Side-chain changes in a minibinder against a ferritin-like diiron protein

The surface this binder covers is a long, mostly helical face of a ferritin-like diiron domain-containing protein from Pseudomonadota. Nonpolar side chains lie toward both ends of the face, with glutamates and histidines between them. The 70-residue minibinder lays its first helix along the site, while its second helix makes additional contacts.

Target sequence: MNARKMKAPRTLEEFMVKAYEMEIEASERYADFADAMETHNNREVADLFRKMAGIEGKHATQIMAEMGWKVPPPPGKAKWEDFEGPETVAMDEVHYLMQPYHALTLALASEERAERFFARIAEAATVDSVRKAALELQEEEREHVELIKGWLAKVPKPDRNWADDPDPPRYTD

Starting binder sequence: QERTEAEEALRIKRFFYERRFFQLFEFYNFLKEQGAPREVLREFRRDILEFVRKGEERFEEEEEEIEAAQ

All structures and effects described here are computed, and none has been measured in an experiment. Each variant is made from, and compared with, the best design so far, called the working design.

1. R20E reverses a charge on the binder's first helix, where R20 lies against target H144 and forms salt bridges with E140 and E141. Computed binding goes down. The glutamate still reaches these target residues, but it places a negative charge beside two others, so repulsion probably replaces attraction. R20 stays.

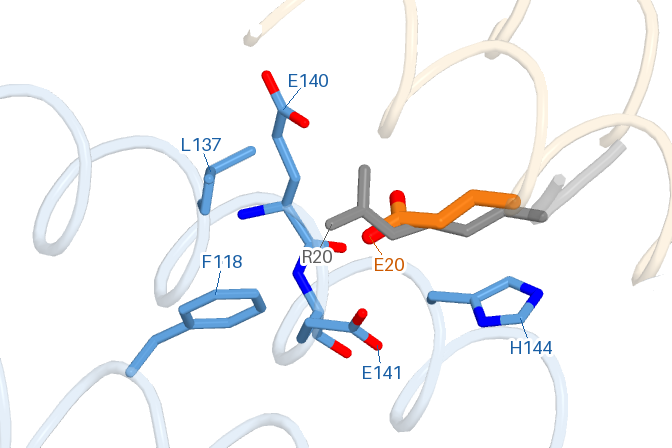
R20E beside target E140, E141 and H144, with the old side chain in gray, the new one in orange and target residues in blue. The close-ups each come from a single predicted structure, whose polar contacts are dashed; the text follows the consensus of the predictions, so the two can differ.

2. F16E replaces a first-helix phenylalanine that nestles among target A19, H59, F118 and L137. Predicted affinity is much lower, and the variant cannot be placed reliably on the target. A likely reason is that this largely nonpolar pocket suits an aromatic ring, whereas a carboxylate would shed its water for little return. The change is dropped.

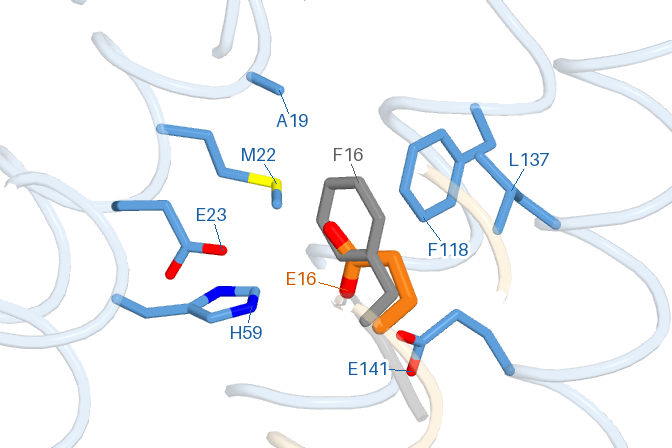
F16E overlaid on the working design's pose, among target A19, H59, F118 and L137.

3. F16Q, E18R, F22D and E43Q are made together. On the first helix, F16 fills the pocket just described, E18 grazes target Q62 and F22 rests on target I55; on the second, E43 forms a salt bridge with target K154. The predicted effect is strongly negative, and no dependable bound structure emerges. Losing the F16 ring is a plausible cause, given variant 2, but the four effects cannot be separated. None of the changes is kept.

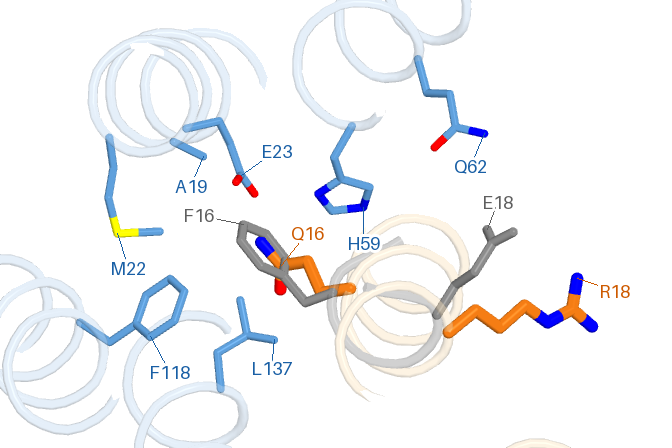
F16Q and E18R overlaid on the working design's pose, near target A19, H59, Q62, F118 and L137.

4. F15K puts lysine at a first-helix position whose ring lies across target H59, Q62 and E66, and whose backbone hydrogen bonds to H59. Computed binding falls sharply, leaving the binder's placement uncertain. Lysine might seem a natural partner for target E66, but a thin, flexible chain probably cannot replace the broad surface of the ring. The binder keeps F15.

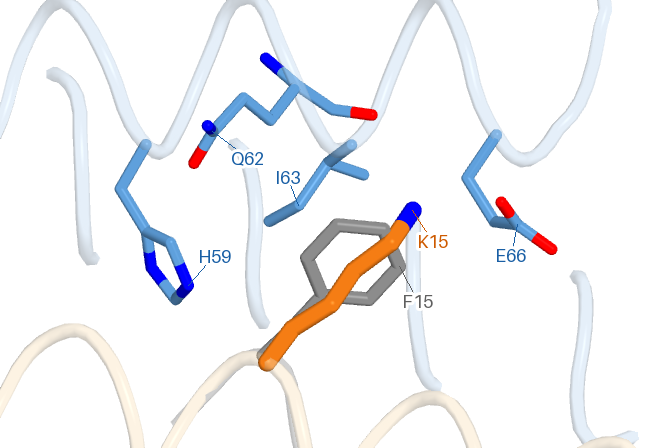
F15K overlaid on the working design's pose, beside target H59, Q62, I63 and E66.

5. D47M alters the second helix, where D47 both touches target W151 and hydrogen bonds to it. The change is expected to hurt badly. There is no trustworthy model of the new contacts, but methionine is a poor hydrogen-bond acceptor and may leave the tryptophan's ring NH without a partner. D47 is retained.

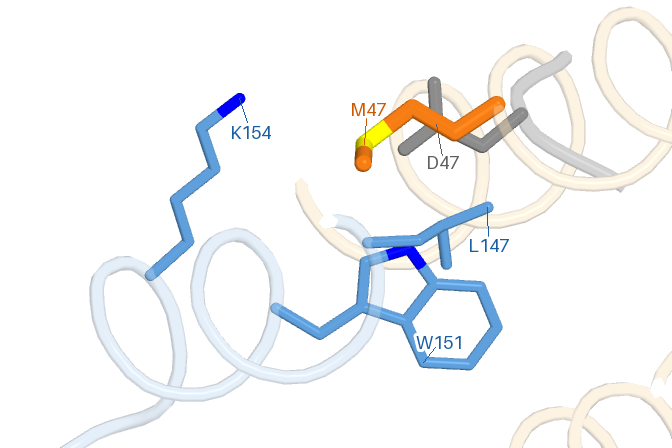
D47M overlaid on the working design's pose, near target L147, W151 and K154.

6. Q23I replaces a glutamine in the middle of the first helix that contacts target M52 and I55 and hydrogen bonds to E56 and E111. Predicted affinity is higher. Isoleucine sits against target M52, E111 and H144, while binder F15 and F16 each lose an interaction with target H59 and binder R58 loses its salt bridge to target E143. A compact nonpolar side chain may gain more from burial than glutamine gains from hydrogen bonds that water could also supply. Q23I enters the working design.

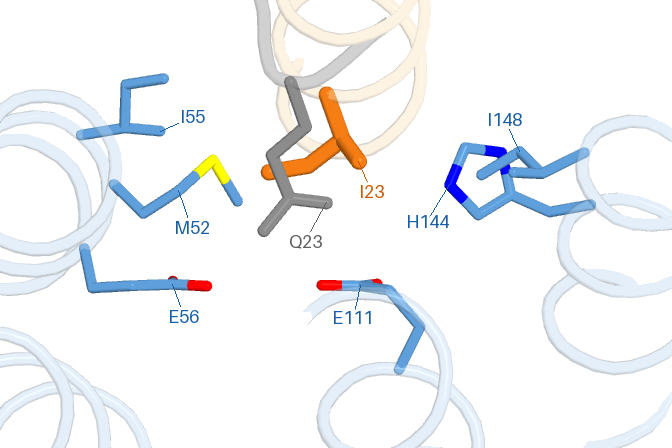
Q23I among target M52, I55, E56, E111 and H144.

7. F30Y adds a hydroxyl to a ring late in the first helix that touches target L48, P100 and L104. Computed binding goes down by a large margin. Tyrosine keeps target L48 and P100 but loses L104, and some distant contacts rearrange, with binder F15 leaving target Q62. Accommodating the hydroxyl may shift the helix in this design, although the contacts do not explain so large an effect. F30 stays.

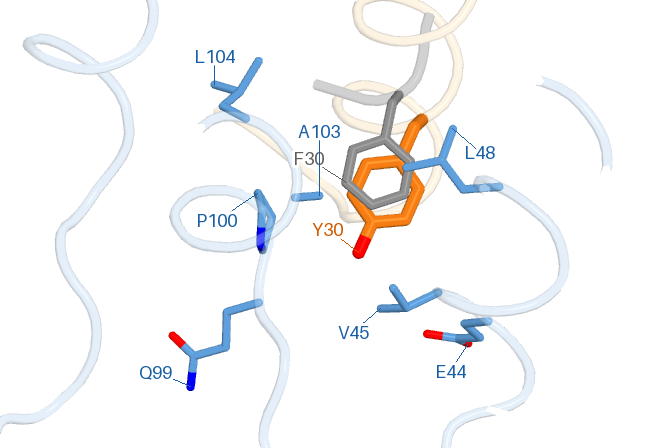
F30Y near target E44, L48, P100 and L104.

8. R20K exchanges one positive side chain for another. In the working design, R20 forms salt bridges with target E140 and E141, touches H144 and hydrogen bonds to the backbone of L137. The predicted effect is large and negative. Lysine preserves both salt bridges but lacks the bond to target L137. Arginine's flat guanidinium group can donate hydrogen bonds over a wider span and may fit this site better, so charge alone seems insufficient. The working design is unchanged.

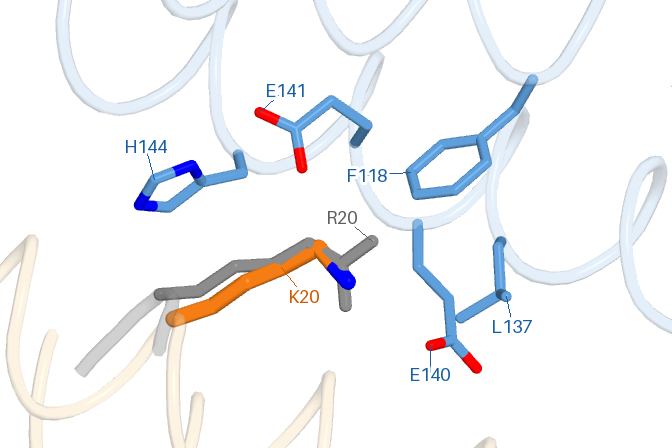
R20K beside target L137, E140, E141 and H144.

9. R11K, L24F, F27N and R58E are combined. On the first helix, R11 pairs with target E66, L24 contacts target H144, L147, I148 and W151, and F27 lies among target L104, A107, I148 and W151. On the second, R58 pairs with target E136 and E140. Predicted affinity is far lower, with no reliable bound arrangement. Disturbed packing around target W151 and a new negative charge near the glutamates could both contribute, but no single change can be blamed. All four are discarded.

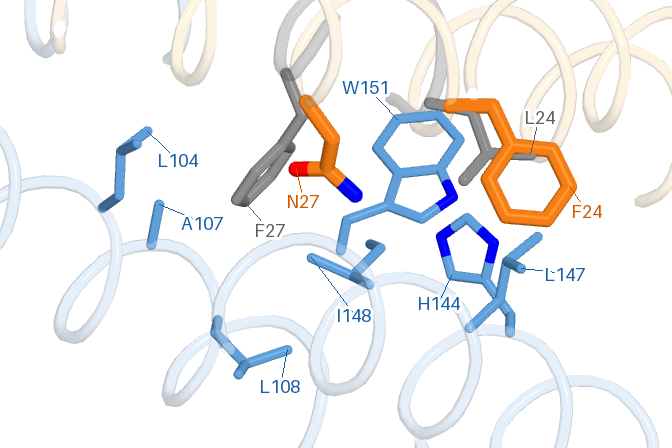
F27N and L24F overlaid on the working design's pose, among target L104, A107, H144, L147, I148 and W151.

10. F27Y adds a hydroxyl to the binder ring surrounded by target L104, A107, I148 and W151. This is expected to hurt greatly, and the modelled complex is too uncertain to supply new contacts. The nonpolar pocket probably offers the hydroxyl neither room nor a good partner. A dislike of polar groups here would also fit the variant containing F27N. F27 remains.

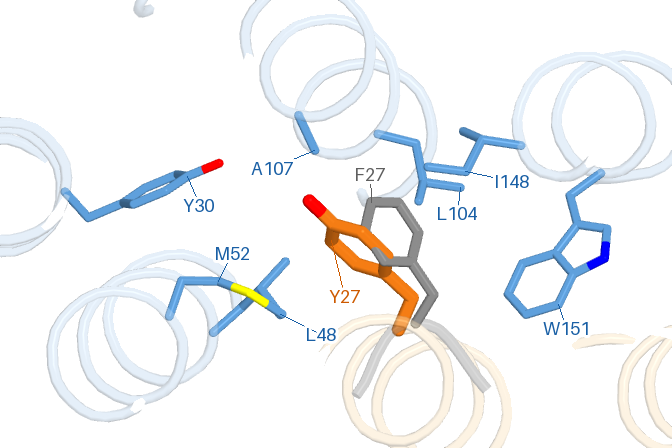
F27Y among target M52, L104, A107, I148 and W151.

11. A9Y, R20K, F22D and R58Y come as a set. On the first helix, A9 only brushes target L12, R20 pairs with target E140 and E141, and F22 now has just a glancing contact with target H59. On the second, R58 pairs with target E136 and E140. Computed binding goes up. Y9 covers target L12 and A133 and hydrogen bonds to E136, while D22 forms a salt bridge with target K58 and a hydrogen bond with H59. K20 keeps the bridge to target E140 but loses E141, and Y58 makes no lasting contact. The additions at positions 9 and 22 may outweigh the losses, though neither is tested alone. F22D also appeared in variant 3, a reminder that a group's result does not judge each member. All four changes are carried forward.

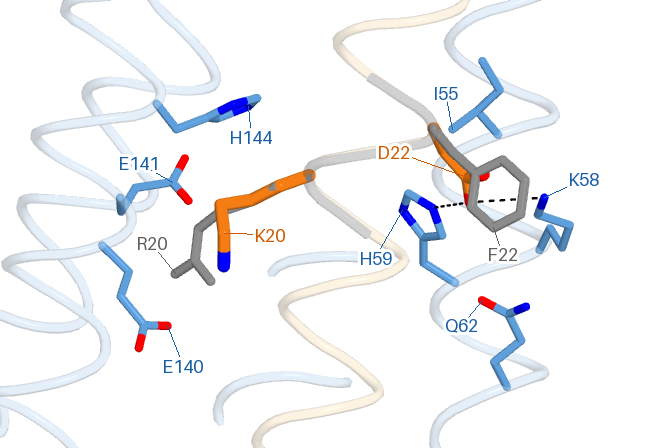
R20K and F22D near target K58, H59, E140, E141 and H144.

12. F30Y is now made in the new working design, where F30 again touches target L48, P100 and L104. Predicted affinity is essentially unchanged. This time tyrosine holds those contacts and hydrogen bonds to the backbone of target E44, which may offset the cost of accommodating its hydroxyl. The contrast with variant 7 suggests that the same change can act differently as the rest of the binder changes. With no clear gain, F30 is kept.

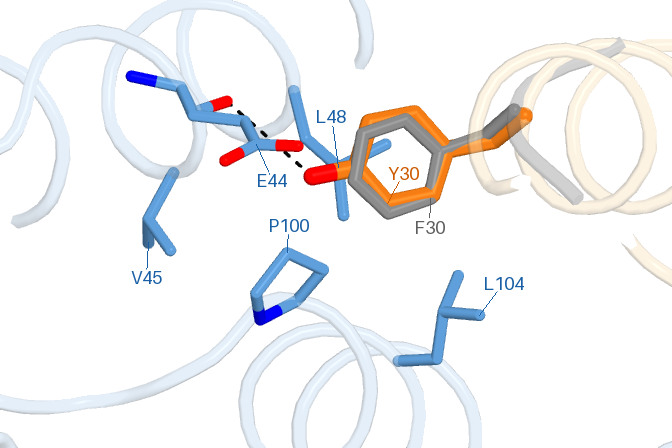
F30Y beside target E44, V45, L48, P100 and L104.

13. K20R returns arginine to the position where lysine touches target H144 and forms a salt bridge with E140. The predicted effect is positive. Arginine has the same partners, while binder F16 regains target A19 and binder L24 loses target H144 and I148. These contacts give no clear explanation, but the result agrees with variant 8 and suggests that the guanidinium shape suits the site. It also implies that variant 11 advanced despite its lysine. K20R joins the working design.

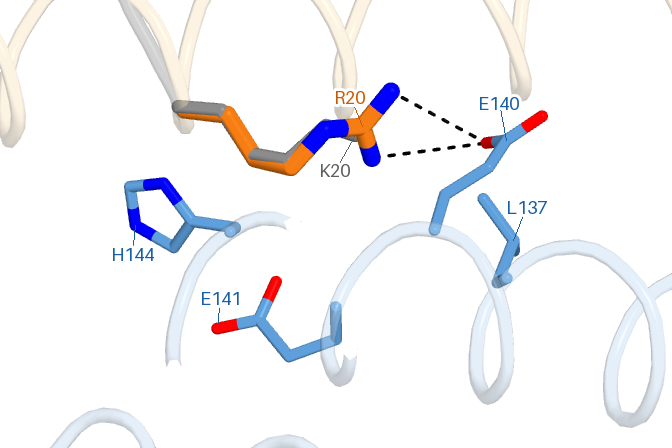
K20R near target L137, E140, E141 and H144.

14. L24Q puts an amide in place of a first-helix leucine that now rests on target L147 and W151. Computed binding drops steeply, and the binder has no well-defined position on the target. Glutamine is close to leucine in size, so the likelier problem is its polarity against these nonpolar neighbours. L24 stays.

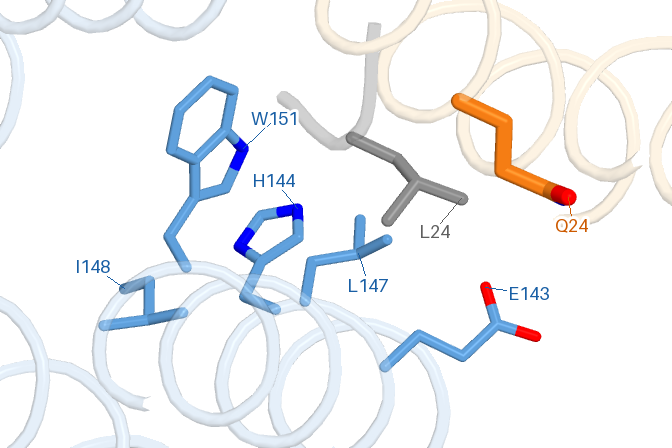
L24Q overlaid on the working design's pose, near target H144, L147, I148 and W151.

15. D47L replaces the second-helix aspartate, which here touches target L147 and W151 and still hydrogen bonds to W151. Predicted affinity is much lower, and no convincing complex is obtained. Leucine looks suited to such neighbours, but its side chain cannot accept a hydrogen bond. Together with D47M, this suggests that the polar link to the tryptophan matters more than added nonpolar surface. The change is not kept.

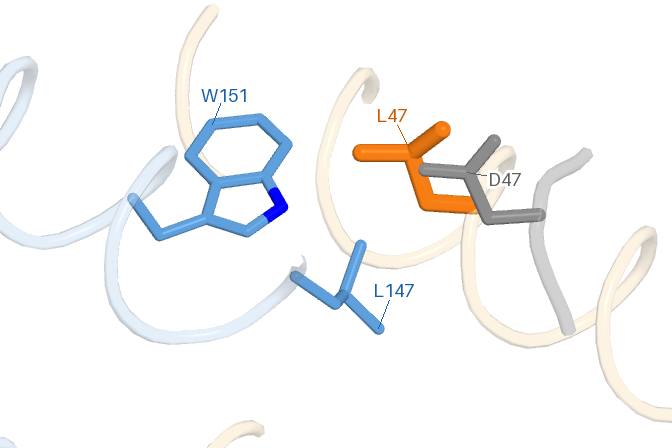
D47L overlaid on the working design's pose, beside target L147 and W151.

The best design overall is variant 13, which differs from the start by A9Y, F22D, Q23I and R58Y. Its predicted affinity is far higher than that of the starting binder, and its interface is modelled with confidence.

Final binder sequence: QERTEAEEYLRIKRFFYERRFDILFEFYNFLKEQGAPREVLREFRRDILEFVRKGEEYFEEEEEEIEAAQ

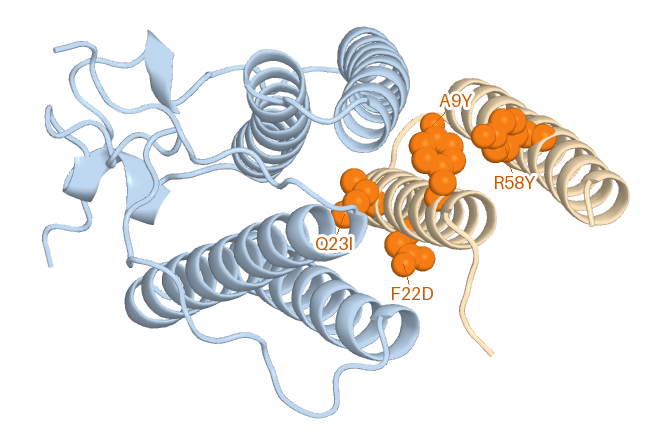
The whole final complex, with the target in pale blue, the binder in pale orange and the side chains that differ from the start as orange spheres.

Against this target, the predictions favor a helix with nonpolar anchors on both sides of a charged centre. On one side, binder F15 lies over target H59 and Q62, and binder F16 fills the pocket by target A19, F118 and L137. On the other, binder L24 and F27 meet the patch around target W151, supported by the hydrogen-bonding D47 of the second helix. Between them, arginine is preferred at binder position 20, facing target E140, and isoleucine is preferred to glutamine at 23. Binder Y9 and D22 add contacts and are favored as part of a group with Y58.

The predictions argue against charged or polar replacements at binder positions 15, 16, 24 and 27, where even one added hydroxyl at 27 is costly. They also disfavor lysine or glutamate at 20 and nonpolar side chains at 47. At position 30, phenylalanine is the safer choice, since tyrosine is at best neutral for computed binding.